User: This site on a LysM domain protein mixes an exposed tryptophan and aliphatic side chains with charged groups and open backbone. How can a helical minibinder cover the greasy parts while satisfying the polar ones?

Target: MVVLSLSVSILFHNFSALAERPQTYKYYTEVRVERGDTLWDIATEHITEEYRSINEYIREIKEINHLGATLQYGQVLTIPYYSDVKK

Starting binder: SVEEEIEAIFARIFDRVREKLARRVAAGDISEKAAKRKYRILDVMLRQDRDGAKKNPELREENLDIAREGLKSP

A model of the two together, with the target as the first chain:
Amino acid sequence: MVVLSLSVSILFHNFSALAERPQTYKYYTEVRVERGDTLWDIATEHITEEYRSINEYIREIKEINHLGATLQYGQVLTIPYYSDVKK
Amino acid sequence: SVEEEIEAIFARIFDRVREKLARRVAAGDISEKAAKRKYRILDVMLRQDRDGAKKNPELREENLDIAREGLKSP
Repeated sequence: MVVLSLSVSILFHNFSALAERPQTYKYYTEVRVERGDTLWDIATEHITEEYRSINEYIREIKEINHLGATLQYGQVLTIPYYSDVKK
Repeated sequence: SVEEEIEAIFARIFDRVREKLARRVAAGDISEKAAKRKYRILDVMLRQDRDGAKKNPELREENLDIAREGLKSP
């Protein structure tokens, strides 16, 4: 019965192509590190639903900004986020 | 214990998230309704990170390092 086999492998692929989630676009914004800010503070403030975890988001922020172990007061970070508004 | 350390670290992160959202509401930057929605999303993500740190001993060290580093402030 071919129809049922589509529900596991092929159906997921076809439904994913046909029933795509609404398109979101990746943007970047600049955030200045304020006194007392932690990286978790900044990440939790800016994270959007396209990320699966905050650790994943922090990892990306560290990569984009070439961050070491600590933030510096007044440092400007480039922060990624997603939006469904095309610009 | 490592599990107790994980719980303590994430408890601090949950507290900070609530404090930051409360301050944004008080400042008029977001509505209380928007803050509650944001917290529900973050709660799911934070629980996933915490549970992942408990379940995978090899990833536990990386996740703890990220959490410890992320709690440091200038």

Model: It needs nonpolar contact alongside well-placed hydrogen bonds. The starting binder sets Ile13 and Leu46 against target Trp40, while its Lys38 and Asp49 bond to the target's backbone. All structures and binding outcomes here are computed, and none has been measured.

User: Taking that as the working design, how would Arg16Leu + Asp49His change the interaction?

Model: It is predicted to weaken it greatly, leaving no reliable binding arrangement. Binder Arg16, in helix 1, pairs with target Asp41. Binder Asp49, in helix 2, hydrogen-bonds to target Ser53 and the backbone of Ile54 and Asn55. Those backbone groups begin a helix, where a carboxylate usually fits well, so either loss could matter.

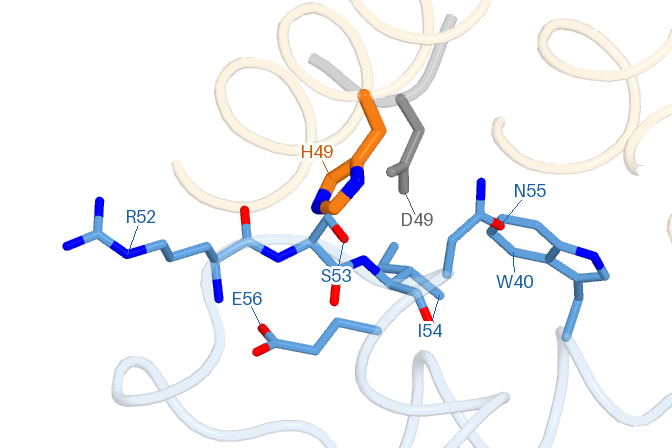
Asp49His overlaid on the earlier pose near target Ser53, Ile54 and Asn55, with the old side chain gray, the new orange and target residues blue. Throughout, dashed lines are the polar contacts of just the one model drawn; the text counts only contacts that most of the models share.

User: Does Leu42His + Pro74Leu weaken or strengthen the association?

Model: It weakens it in the prediction. In binder helix 2, His42 keeps leucine's contact with target Thr44 and adds a backbone hydrogen bond. At the tail, however, Leu74 loses proline's hold on target Val33, Leu71, Gln72 and Tyr73. The binder also shifts, and its Arg16 loses the salt bridge to target Asp41.

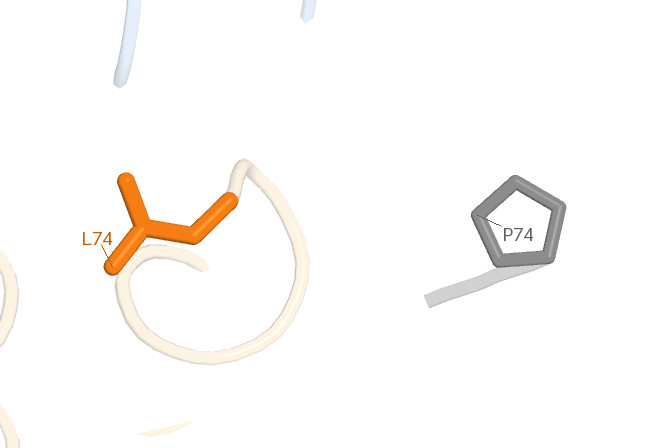
Pro74Leu, with the old binder overlaid on the new pose and no target residue close enough to draw.

User: How would you describe the impact of Asp49Val + Asn63Arg?

Model: Strongly negative, most likely, with no dependable complex predicted. Valine cannot make binder Asp49's hydrogen bonds. Binder Asn63, in helix 3, bonds to target Asn55, and a long arginine there might crowd the site or repel target Arg59.

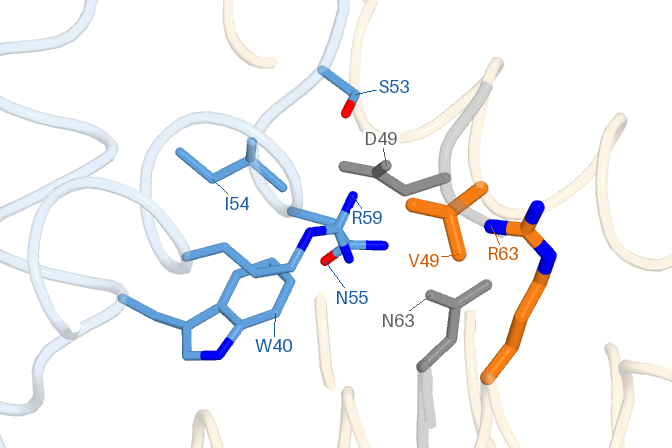
Asp49Val + Asn63Arg near target Ile54, Asn55 and Arg59.

User: Can you tell me whether Asp49Asn + Glu62Gln improves or worsens binding?

Model: It is predicted to worsen it. Binder Asn49 bonds to target Asn55 but loses the bonds to Ser53 and the backbone. In helix 3, Gln62 trades a salt bridge with target Arg59 for a bond to Asn55. The binder moves, pulling Leu46 off target Trp40 and Ile54. Similar shape without the charges seems insufficient.

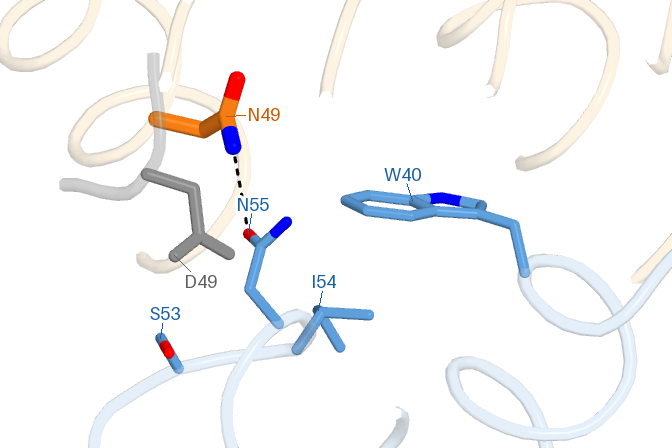
Asp49Asn beside target Ser53, Ile54 and Asn55.

User: If you tried Arg24Tyr + Lys38His, what would you anticipate?

Model: A steep predicted decline, with no credible docking. Binder Arg24, in helix 1, only grazes target Glu45, but Lys38 reaches from helix 2 to the backbone of target Thr44 and Ile47. A shorter, mostly neutral histidine probably cannot replace it.

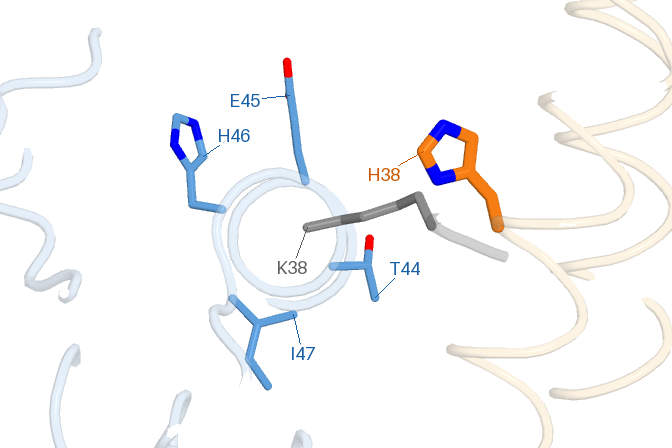
Lys38His near target Thr44, Glu45 and Ile47.

User: Determine whether binding rises after Ile13Tyr + Val17Thr + Ile41His.

Model: No, predicted binding falls. In binder helix 1, Tyr13 adds a hydrogen bond to target Trp40, and Thr17 moves from Thr44 to Trp40. In helix 2, His41 leaves target Glu49 for Ile47 and Thr48. The repositioned binder loses its Arg16 salt bridge and its Lys38 bond to target Ile47, perhaps outweighing the gains.

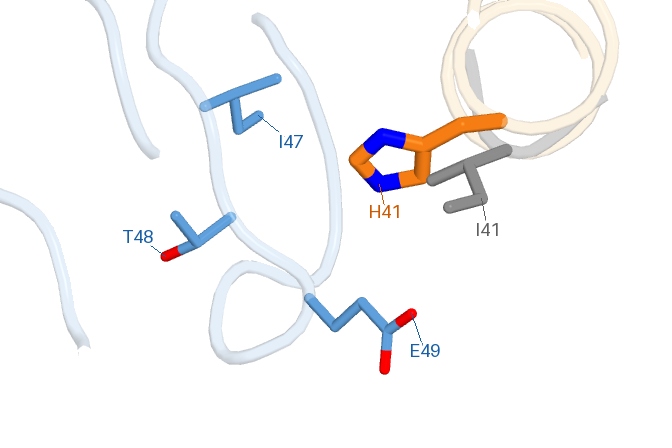
Ile41His beside target Ile47, Thr48 and Glu49.

User: How would Lys72Tyr + Ser73Glu change the interaction?

Model: It likely wouldn't change predicted binding. Both sit in the binder's tail. Position 72 only brushes the target with either side chain, while Glu73 gives up serine's contact with target Gly36 and skims Leu71. These side chains seem to contribute little, and the working design stays.

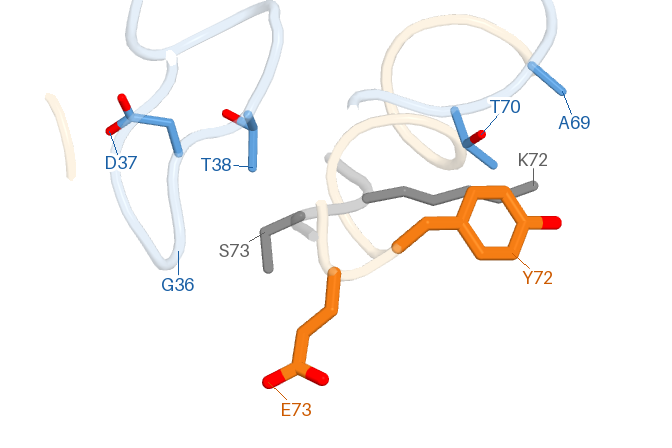
Lys72Tyr + Ser73Glu near target Gly36, Asp37 and Thr70.

User: Does Val17Ile + Asp49Glu + Glu62Asp weaken or strengthen the association?

Model: It weakens the modelled association. Binder Ile17 moves from target Thr44 to Trp40, and Asp62 still pairs with Arg59. Binder Glu49 keeps the bond to target Ile54's backbone but loses those to Ser53 and Asn55, suggesting that length matters here as well as charge.

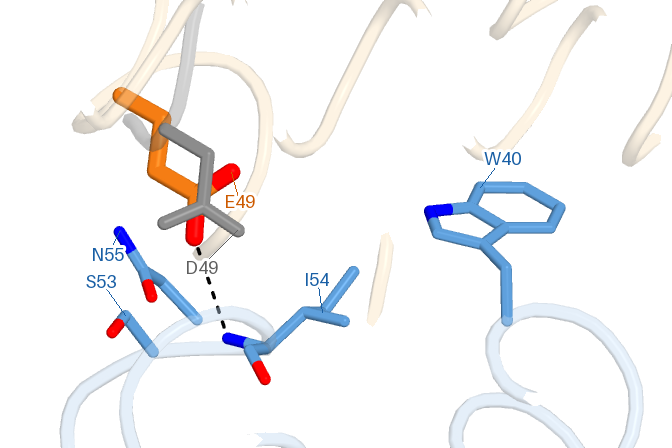
Asp49Glu beside target Ser53, Ile54 and Asn55.

User: How would you describe the impact of Leu42Glu + Leu46Glu + Asn63Tyr?

Model: Severely negative, most likely; the prediction settles on no clear complex. The binder's helix 2 leucines cover target Thr44, Trp40 and Ile54, where burying carboxylates should be costly. Tyrosine also replaces binder Asn63, a hydrogen-bond partner of target Asn55.

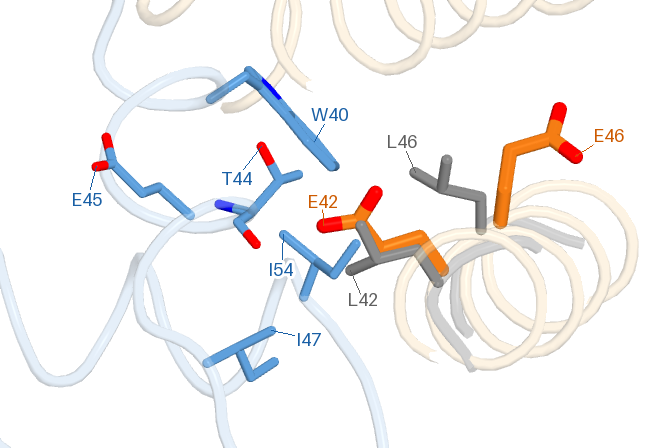
Leu42Glu + Leu46Glu overlaid on the earlier pose near target Trp40, Thr44 and Ile54.

User: Can you tell me whether Ile13Tyr + Val17Gln + Asp49Leu improves or worsens binding?

Model: It is expected to worsen it sharply, with no trustworthy placement. Larger, more polar groups replace the binder's contacts with target Trp40 and Thr44, and Leu49 cannot bond to the target's backbone. Tyr13 still allowed docking earlier, so I suspect the other mutations more.

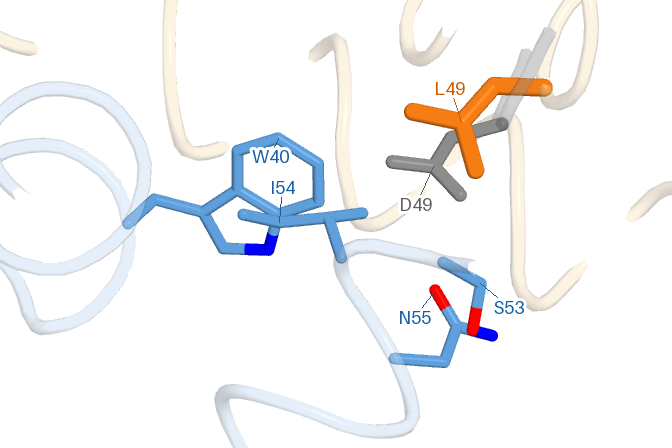
Asp49Leu near target Ser53, Ile54 and Asn55.

User: If you tried Lys20Tyr + Leu46Tyr, what would you anticipate?

Model: A large predicted decline, without a well-defined complex. Binder helix 1 loses the Lys20 salt bridge to target Asp37, and tyrosine may be too bulky for Leu46's place against target Trp40 and Ile54.

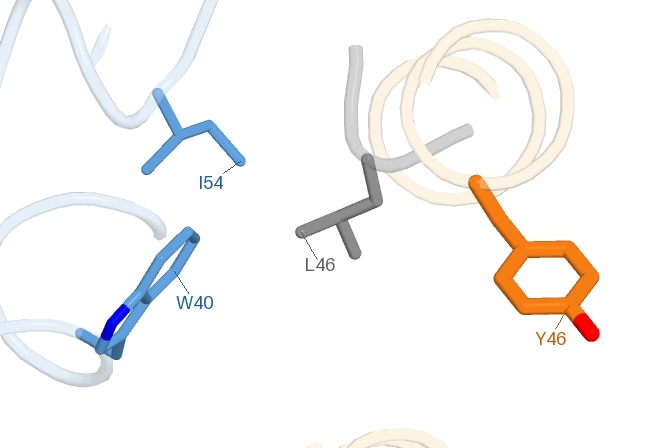
Leu46Tyr overlaid on the earlier pose beside target Trp40 and Ile54.

User: Determine whether binding rises after Ile41Phe + Ile66Asn.

Model: Yes, predicted binding rises greatly, and this becomes the working design. Binder Phe41 keeps the contact with target Glu49. In helix 3, Ile66 touched only target Ile58; as the binder resettles, Asn66 also meets Leu39 and Trp40, hydrogen-bonds to Lys62, and bonds backbone to backbone with Leu39. An amide may suit this partly polar edge, though neither mutation is tested alone.

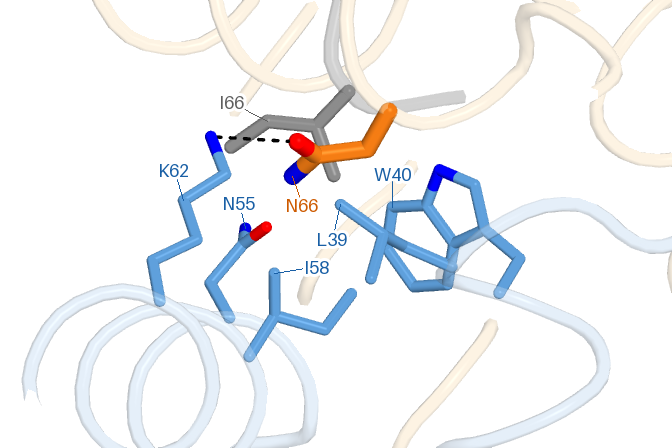
Ile66Asn, with the old binder overlaid on the new pose, near target Leu39, Trp40, Ile58 and Lys62.

User: How would Lys38Arg + Lys72Gln change the interaction?

Model: It is predicted to strengthen it, and both mutations carry forward. In the working design, Lys38 bonds to target Ile47's backbone. Arg38 bonds to Thr44's too and rests against Ile47, which binder Phe41 now also touches. Binder Gln72 simply keeps lysine's contact with target Tyr73, so arginine's broader hydrogen-bonding group is the likelier cause.

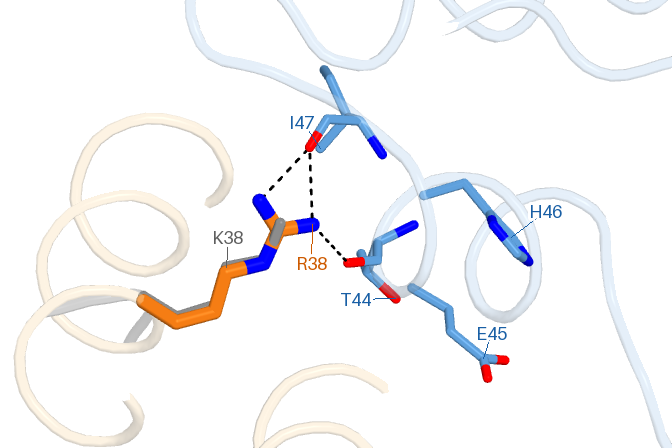
Lys38Arg beside target Thr44, Glu45 and Ile47.

User: Does Glu62Asp + Ala67Tyr weaken or strengthen the association?

Model: It weakens it in the prediction. Binder Asp62 retains the salt bridge to target Arg59, and Tyr67, also in helix 3, presses against target Trp40 and Asn55. But the binder shifts, and its Asp49 and Asn63 lose Trp40. The ring may displace better contacts than it supplies.

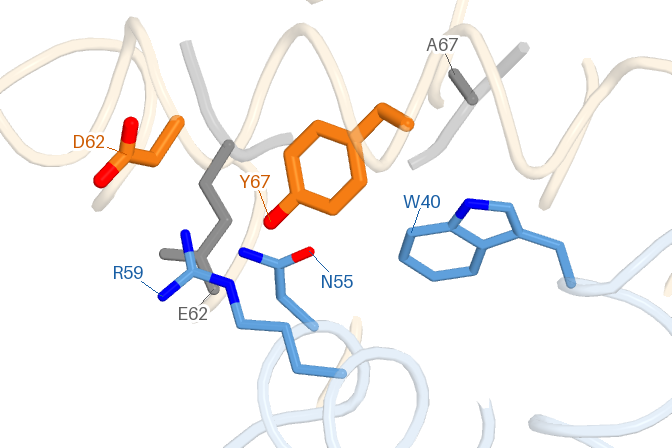
Ala67Tyr + Glu62Asp, with the old binder overlaid on the new pose, near target Trp40, Asn55 and Arg59.

User: How would you describe the impact of Arg37Asp + Asn66His + Leu71Ala?

Model: Negligible, most likely, so these mutations are not kept. Binder position 37, in helix 2, has no lasting target contact either way. His66 loses asparagine's hydrogen bonds but still touches target Leu39 and Lys62, and bonds to Gly68's backbone. In the tail, Ala71 switches backbone partners from target Leu71 and Tyr73 to Gly36 and Asp37. The predicted exchanges may balance.

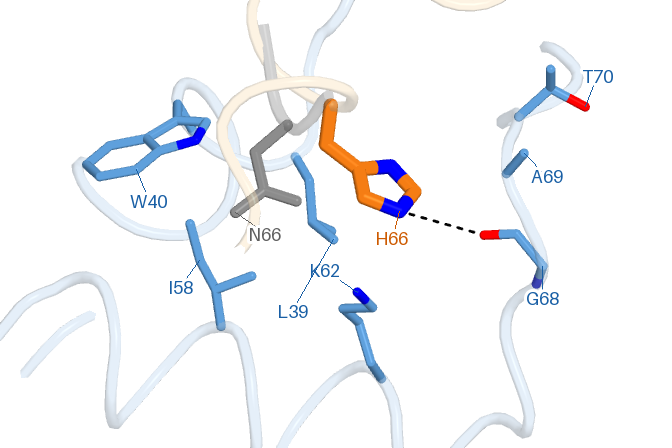
Asn66His near target Leu39, Lys62, Gly68 and Ala69.

User: Can you tell me whether Leu42Phe + Leu46Arg improves or worsens binding?

Model: It worsens predicted binding considerably. Binder Phe42 keeps target Thr44 and adds Ile47, but Arg46 abandons Trp40 and Ile54. Binder Asp49 also loses its bonds to the target's backbone, suggesting that Leu46 helps seat its polar neighbor.

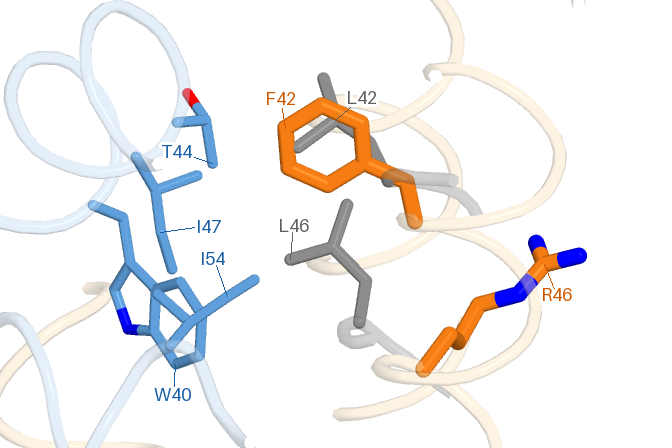
Leu42Phe + Leu46Arg near target Trp40, Thr44, Ile47 and Ile54.

User: If you tried Ile6Leu + Asn63Gln + Glu69Ser, what would you anticipate?

Model: A predicted improvement, giving a new working design. Binder Leu6, in helix 1, stays clear of the target, and Ser69, in the tail, keeps the contact with target Gly36. Gln63 stays on target Trp40 but gives up Asn55, which now bonds to binder Asp49 and touches binder Leu59. That rearrangement may help, but no single mutation can be credited.

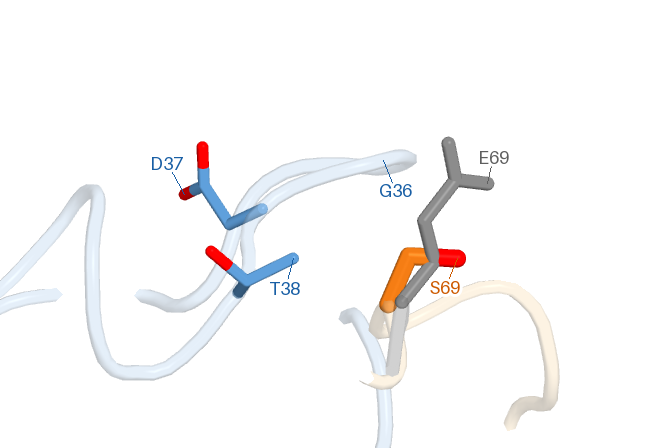
Glu69Ser beside target Gly36, Asp37 and Thr38.

User: Determine whether binding rises after Arg16Tyr + Glu62Gln + Gln63Leu.

Model: No, it is predicted to fall. Binder Tyr16 and Gln62 replace salt bridges to target Asp41 and Arg59 with neutral hydrogen bonds, while Leu63 preserves the Trp40 contacts. Binder Asp49 also loses some of its hold on target Ser53, Ile54 and Asn55. The lost charge pairs plausibly contribute.

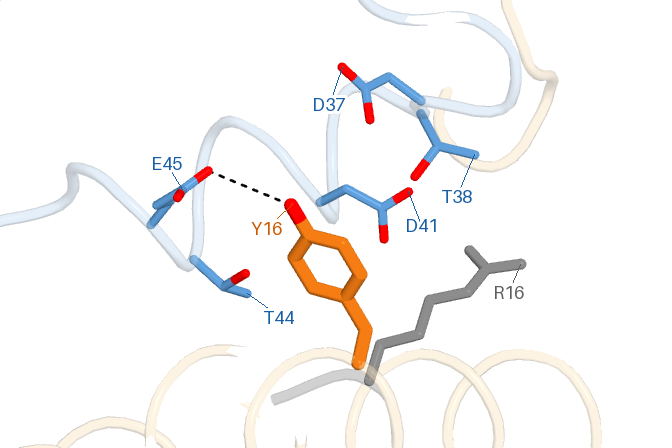
Arg16Tyr near target Asp41, Thr44 and Glu45.

User: Which design comes out best?

Model: The one carrying Ile6Leu + Lys38Arg + Ile41Phe + Asn63Gln + Ile66Asn + Glu69Ser + Lys72Gln. It is predicted to bind far better than the start, with a confidently modelled interface.

Final binder: SVEEELEAIFARIFDRVREKLARRVAAGDISEKAAKRRYRFLDVMLRQDRDGAKKNPELREEQLDNARSGLQSP

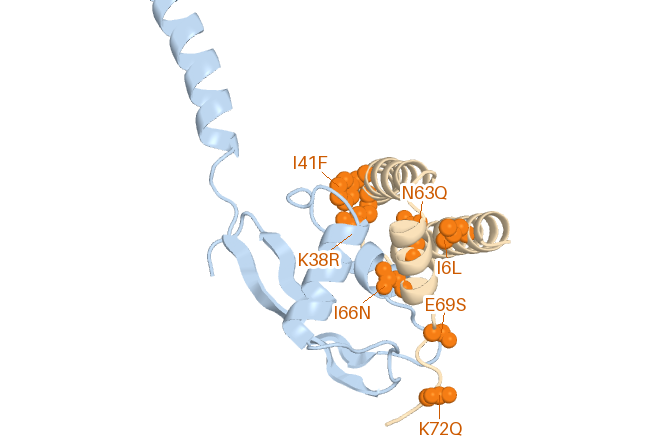
The whole final complex, with the target pale blue, the binder pale orange and side chains that differ from the start as orange spheres.

User: What does this target want from a binder?

Model: The predictions favor a nonpolar core with precise polar contacts around it. Binder Phe10, Ile13 and Leu46 cover target Trp40, Val17 and Leu42 meet Thr44, and Met45 and Leu46 meet Ile54. Binder Phe41 lies along target Ile47 to Glu49.

Around that core, they favor a short carboxylate at binder position 49 for the backbone of target Ile54 and Asn55, and arginine at 38 for the backbone of Thr44, Glu45 and Ile47. Binder Arg16 and Glu62 complement target Asp41 and Arg59, while a polar residue at 66 suits the edge by target Leu39 and Lys62. Binder positions 72 and 73 look tolerant.

The predictions argue against replacing binder Asp49, putting charge or a bulky ring at 46, or removing the flanking salt bridges. Because every variant combines mutations, these preferences remain inferences.